The target was an ACT domain-containing protein from Parapontixanthobacter aurantiacus, possibly just one domain of it: MIAEMAPVLSRTHYVFAETKDDRLLTRAFDQAFAVIREDEATTLVLPIVGAGKLGIDTKELVEFARIILSVHSDLEGVGLTAAVSTELARCGIACNVIAASRHDHIFVPACAAEEAVERLEQLAKDWGRD

The starting binder was a nanobody of 125 residues: QVQLQESGGGLVQAGGSLRLSCAASGRTKNFPLMGWFRKAPGKEREFVAAINWYGDKIYYADSVKGRFAFSRDNAKNTVYLQMNSLKPEDTAVYYCVAIRGAKKYSTREEDYNYWGQGTQVTVSS

Co-folded model of the target and the binder:
């Protein structure tokens, strides 16, 4: 699984916006990459351009890049998320993982995106030697 | 093993200027957010300014807006705080700060994971 991952860097950058506003949630739904409901508020993972068009003030928000793991995700599997997160942590790169039914999506600060892809590609190569 | 090293503090008369620098070193130096806090005697630590990676989004505390200018040079992994029209109230130890995992700016000191040693700025009347 780790040896078969093929990280792909999306060209789109994202923000994690927080809201309690149901009208904004309705307007944002079709543009959001993810919607995460919490007791305190809802998080919208949005393309930064789309967030701007919705009137969200992105000046306060950190810009993230999305790395797509091309290996078929396995929510019942073990070790993939840990290996990826451990490697990025060793490099001092914060990450947020959204595991979907087809792919894992790794969000890293946009300033660290190229380094993150490099490290994940190296991780896959090192594992694949067996 | 990130290290933030401040420089440029000192003694200056009211109305004068100082330029603080903070150089980041260590395993990785790519901070999406860097900033400054200050601690004056008898006061709590106070947010001063924050800057994003690209240097195009900068936030200032109201008490310094218009007088301080924050910038960064990513080739040198260094941020600069130009402090103009200094007042005695600006006397404090200034701390360079950084955070990696934030999704937005914060003015709360507890949200910043990395702190420099501090540099003293003293403004005489």
């Amino acid at each position: 699984m780790i040896a078969e991952m093929a990280p792909v860097l999306s060209r789109t950058h994202y923000v994690f916006a927080e809201t309690k506003d149901d009208r904004l949630l309705t307007r944002a739904f079709d543009q959001a990459f993810a919607v995460i409901r919490e007791d305190e508020a809802t998080t919208l993972v949005l393309p930064i351009v789309g967030a701007g068009k919705l009137g969200i003030d992105t000046k306060e928000l950190v810009e993230f890049a999305r790395i797509i793991l091309s290996v078929h995700s396995d929510l019942e599997g073990v070790g993939l998320t840990a290996a990826v997160s451990t490697e990025l942590a060793r490099c001092g790169i914060a990450c947020n993982v959204i595991a979907a039914s087809r792919h894992d999506h790794i969000f890293v600060p946009a300033c660290a995106a190229e380094e993150a892809v490099e490290r994940l590609e190296q991780l896959a190569k090192d594992w694949g030697r067996d | 093993q990130v290290q933030l090293q401040e420089s440029g503090g000192g003694l200056v008369q009211a109305g004068g200027s100082l330029r603080l620098s903070c150089a980041a070193s260590g395993r990785t130096k790519n901070f999406p957010l860097m900033g400054w806090f200050r601690k004056a005697p008898g006061k709590e630590r106070e947010f001063v300014a924050a800057i994003n990676w690209y240097g195009d989004k900068i936030y200032y505390a109201d008490s310094v807006k218009g007088r301080f200018a924050f910038s960064r040079d990513n080739a040198k992994n260094t941020v600069y705080l130009q402090m103009n029209s200094l007042k005695p109230e600006d006397t404090a130890v200034y701390y360079c700060v950084a955070i990696r995992g934030a999704k937005k700016y914060s003015t709360r000191e507890e949200d910043y994971n990395y702190w420099g040693q501090g540099t003293q700025v003293t403004v005489s009347s």

The site combined a target loop running from K59 to V62, strand residues F16, E63, F64, N96 and P109, and further loop and helix residues including C91, G92, C111 and E115. The nanobody's CDR1 lay against target C91, G92, V62, P109 and C111, while CDR2 reached K59, E60 and C111. CDR3 formed backbone hydrogen bonds with target E60 and V62 and set a side chain against F16 and F64. Numbering is sequential along each chain and follows no antibody scheme.

All structures and outcomes described here were computed, and none was measured. Each variant was made from, and compared with, the best design so far, called the template.

The CDR3 mutation Y105T was predicted to diminish binding and was dropped. The tyrosine had rested against target E60 while their backbones shared a hydrogen bond. With threonine, the nanobody could not be placed reliably, perhaps because a small polar side chain offered too little surface to support that pairing.

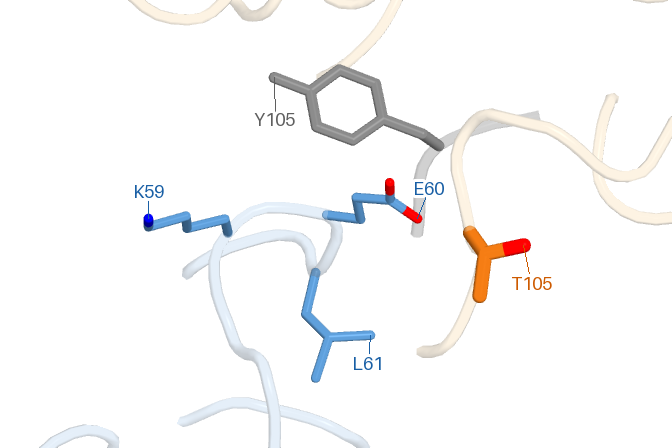
Y105T is shown beside target K59, E60 and L61, with the old side chain gray, the new one orange and the target's residues blue. Here and below, any dashes link polar atoms that lie close in one sampled model; the text follows the consensus of the predictions, so the two can differ.

N30K/K103F scored above the starting design and became the template. In CDR1, N30 had only grazed target C111, A112 and E115, whereas K30 settled against C111. In CDR3, F103 kept the lysine's contacts with target F16 and F64 and its backbone hydrogen bond with V62, and replaced a hydrogen bond to N96 with packing. An aromatic ring plausibly suited two phenylalanines better than a charged chain did, although neither mutation was tested alone. The gain came despite lost packing between binder R27, T28 and P32 and target C91, G92 and V62, respectively.

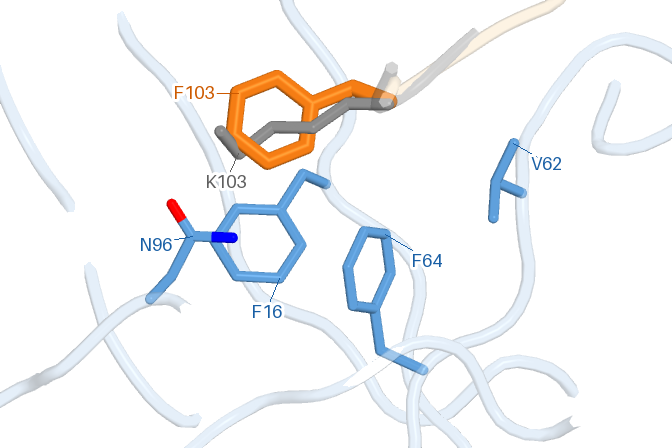
K103F is shown with target F16, V62, F64 and N96.

For Y54L/K57Y, in CDR2, the predicted effect was strongly negative, and the template stood. Binder Y54 had only brushed target H13, E63, A110 and C111, while K57 had lain against K59 and hydrogen-bonded to the backbone of T58. The variant yielded no dependable model of the complex, so the loss could not be traced to either mutation.

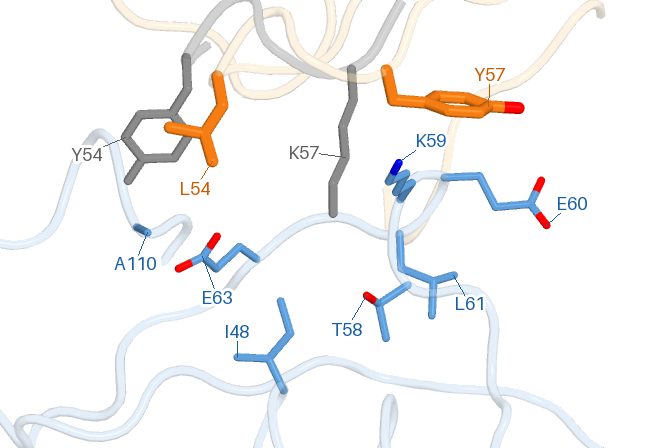
Y54L/K57Y is shown with target T58, K59, E63 and nearby residues.

At the same positions, Y54R/K57H was predicted to boost binding, and both mutations were carried forward. R54 formed a salt bridge with target E63, turning a marginal contact into a pairing of opposite charges. H57 stayed against target K59 but gave up the hydrogen bond to T58, and binder P32 regained its contact with V62. The salt bridge was the likeliest source of the gain, though no variant isolated it.

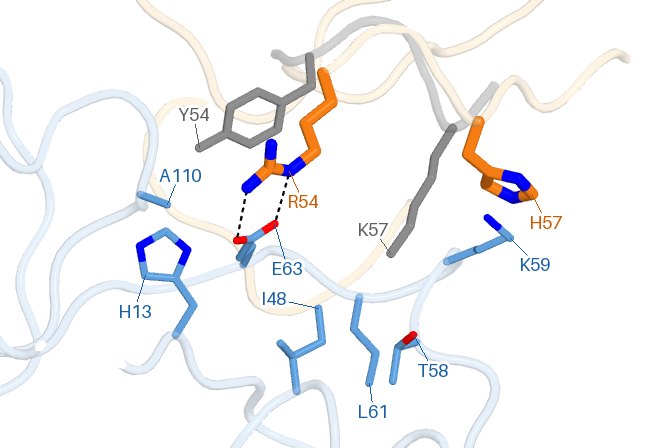
Y54R/K57H appears among target residues including H13, T58, K59 and E63.

K30Y/F103L scored about level with the template and was not kept. Y30 reached beyond target C111 to A112 and E115, hydrogen-bonding to the latter. L103 held on to target F16, F64 and the V62 backbone but no longer met N96. From this pair alone, the two changes could have been either neutral or offsetting.

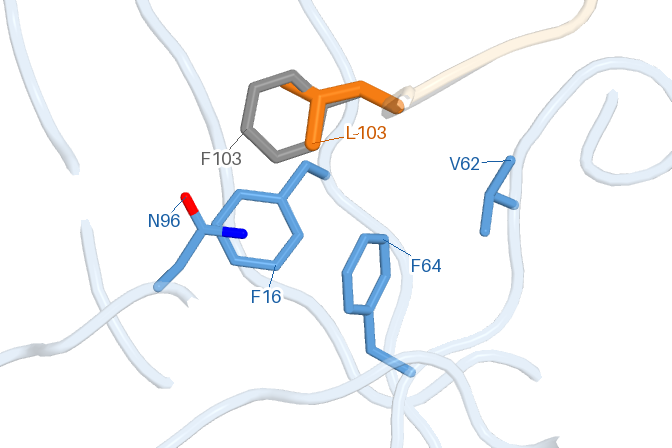
F103L is shown with target F16, V62, F64 and N96.

F103L on its own left predicted binding essentially unchanged, and F103 stayed. Leucine again lost only the contact with target N96, suggesting that an aliphatic side chain could serve F16 and F64 as well as a ring. It also implied that the extra contacts of binder Y30 in the previous variant had added little.

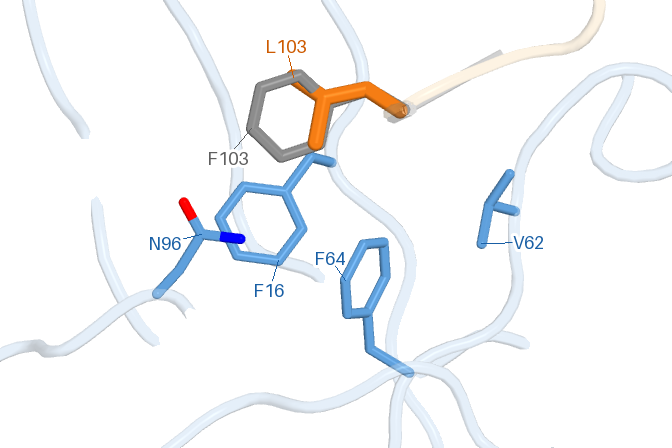
The single mutation F103L appears beside target F16, V62, F64 and N96.

The predicted effect of H57N was neutral, so the template kept histidine. Asparagine preserved the packing against target K59 and added a hydrogen bond to its backbone. Such a bond may bring little net benefit when both partners could otherwise bond to water.

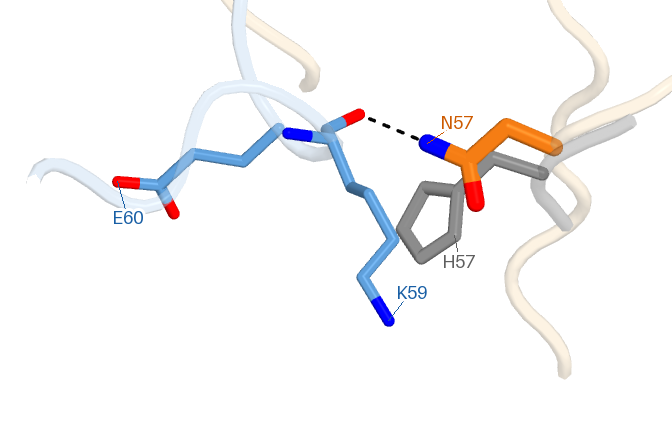
H57N is shown with target K59 and E60.

K30F/F103G was predicted to bind far worse and was discarded. In the template, K30 had touched target C111 and F103 had covered F16, F64 and N96, but no reliable arrangement emerged for the variant. Glycine removes the side chain and loosens the backbone, which made it the more likely cause, although a contribution from F30 could not be excluded.

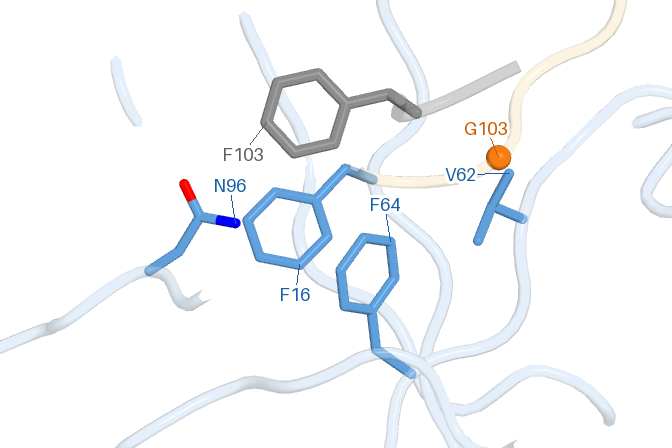
F103G is laid onto the template's pose beside target F16, V62, F64 and N96.

A102D/F103I scored far below the template and was set aside. Binder A102 had barely reached target V62 and F64, next to the contacts made by F103, and the variant's position on the target was uncertain. Aspartate may have brought an unwelcome charge near those nonpolar residues and the acidic E63. Alternatively, isoleucine, which branches closer to the backbone than the tolerated leucine, may have disturbed the pairing with V62.

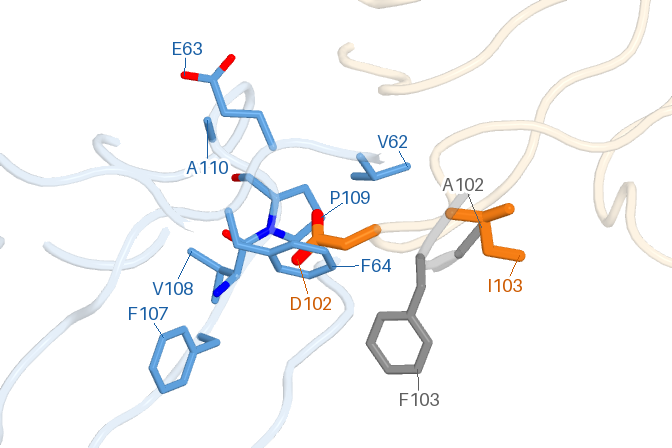
A102D/F103I is laid onto the template's pose near target V62, E63, F64 and P109.

Y105L was predicted to bind better and gave the next template. Like tyrosine, leucine lay against target E60 and kept the backbone hydrogen bond, so the contacts did not explain the gain. Taken with the earlier threonine result, it suggested a preference for a nonpolar side chain of moderate size, perhaps to cover the methylene groups of the glutamate.

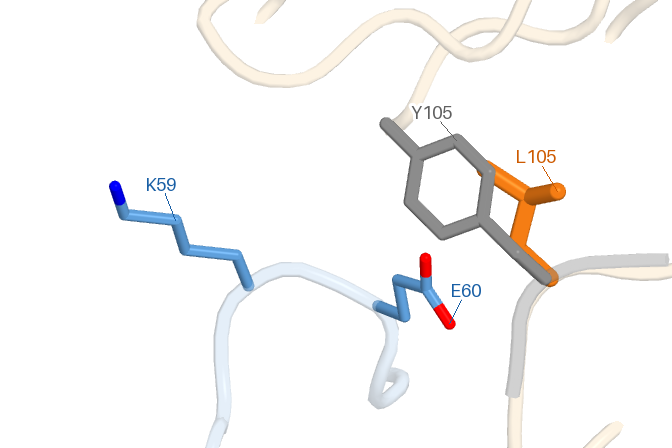
Y105L is shown with target K59 and E60.

Y59V/F103Y made no appreciable difference to predicted binding and was not adopted. Binder Y59 had touched target K59 and E60 in the starting design, but by now it had no stable partner, and valine found none. Y103 retained target F16, F64 and the V62 backbone bond, and exchanged packing on N96 for a hydrogen bond. The site apparently accommodated the hydroxyl without rewarding it.

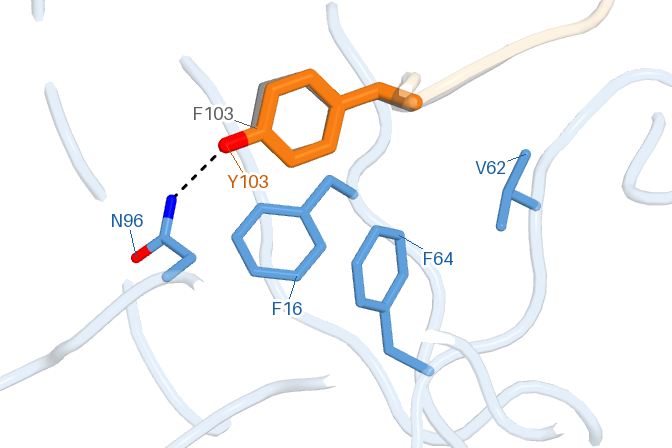
F103Y appears with target F16, V62, F64 and N96.

F103Y/K104Y was predicted to diminish binding sharply, leaving the template in place. Y103 kept the phenylalanine's contacts and added a hydrogen bond to target N96, while Y104 rested on L61 as the lysine had. Elsewhere, binder R100 gained contact with target I93, and L105 lost its packing against E60. Because Y103 had been tolerated in the preceding variant, suspicion fell on K104Y. Its ring may have shifted CDR3, or the lysine's charge may have been useful near target E18 and E60.

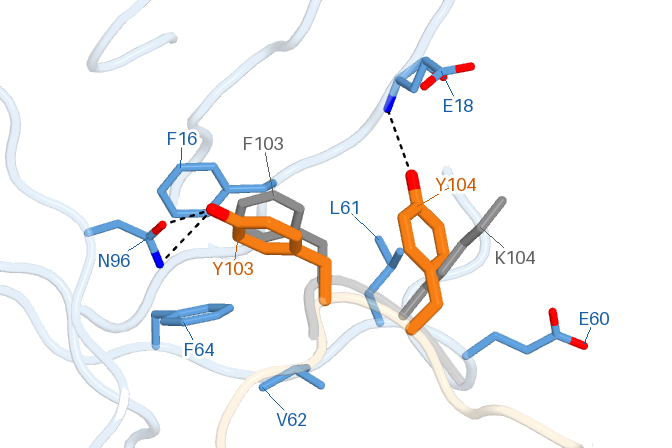
F103Y/K104Y is shown with target F16, E18, E60, L61, V62, F64 and N96.

The CDR1 mutation P32E scored below the template and was rejected. Proline had sat against target P109 and C111. Glutamate kept P109 but traded C111 for V62, and binder T28 lost a hydrogen bond to target E115. A flexible, charged residue probably fitted this largely nonpolar patch less well, and it may also have let the loop move.

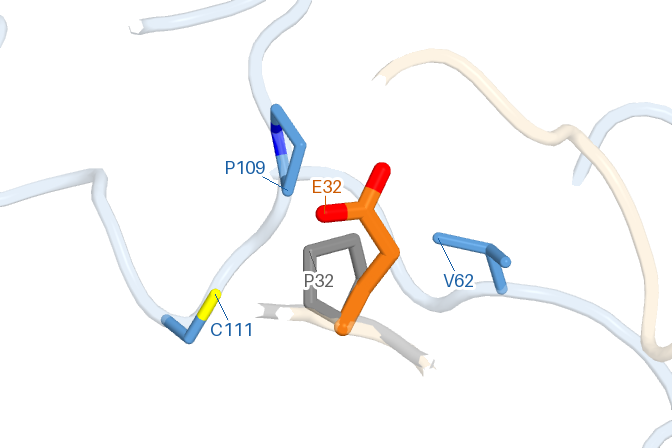
P32E is shown with target V62, P109 and C111.

With W53Y in CDR2, predicted binding stayed about the same, and tryptophan was retained. Either ring lay against target C111, so this contact did not seem to require the larger indole.

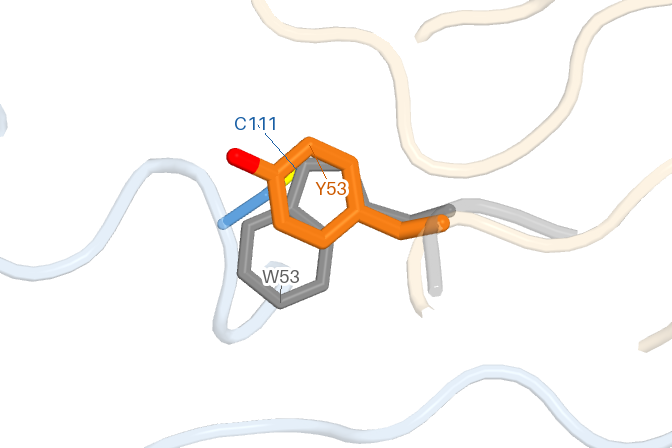
W53Y appears beside target C111.

L105I scored on a par with the template, which kept its leucine. Isoleucine preserved the backbone hydrogen bond with target E60 but lost the packing, so that particular contact appeared dispensable. Since isoleucine and threonine both branch at the β-carbon, the earlier loss with threonine more likely reflected its polarity or smaller size than its branching.

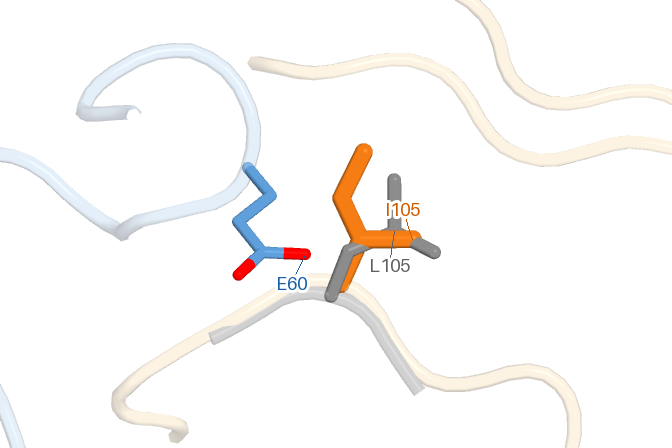
L105I is shown with target E60.

The best design overall carried N30K/Y54R/K57H/K103F/Y105L, had a confidently modelled interface and was predicted to bind far better than the starting nanobody: QVQLQESGGGLVQAGGSLRLSCAASGRTKKFPLMGWFRKAPGKEREFVAAINWRGDHIYYADSVKGRFAFSRDNAKNTVYLQMNSLKPEDTAVYYCVAIRGAFKLSTREEDYNYWGQGTQVTVSS

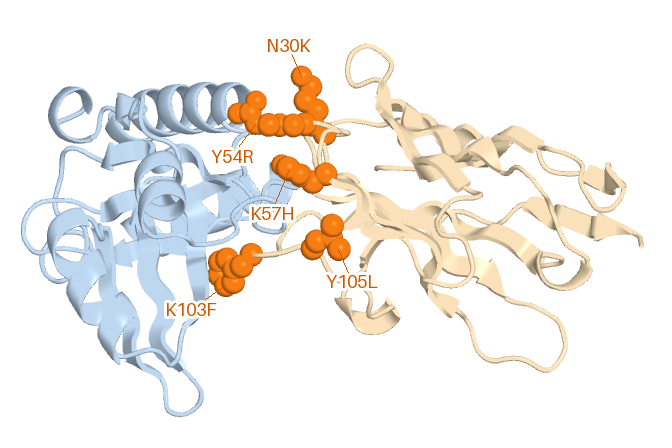
The whole final complex is shown with the target pale blue, the binder pale orange and the side chains that differ from the start as orange spheres.

The predictions favored a binder whose CDR3 paired with the backbone of target E60 and V62 and presented a substantial hydrophobic side chain at position 103 to F16 and F64. Phenylalanine and leucine served about equally there, and tyrosine appeared acceptable. At binder position 105, leucine or isoleucine was preferred, with K104 retained against target L61. In CDR2, the favored combination was an arginine at 54 facing target E63 and a histidine or asparagine at 57 against K59. Binder K30, P32 and either tryptophan or tyrosine at 53 gathered around target C111, while T28 and R100 hydrogen-bonded to the backbone of C91 and G92. Additional hydrogen bonds from binder positions 30, 57 and 103 brought no evident benefit.

The predictions disfavored threonine at binder position 105 and glutamate at 32. They weighed most heavily against Y54L/K57Y, K30F/F103G, A102D/F103I and F103Y/K104Y. Although those were tested as pairs, they suggested avoiding the loss of the side chain at 103, an acidic residue at 102, or a bulky aromatic in place of the lysine at 104.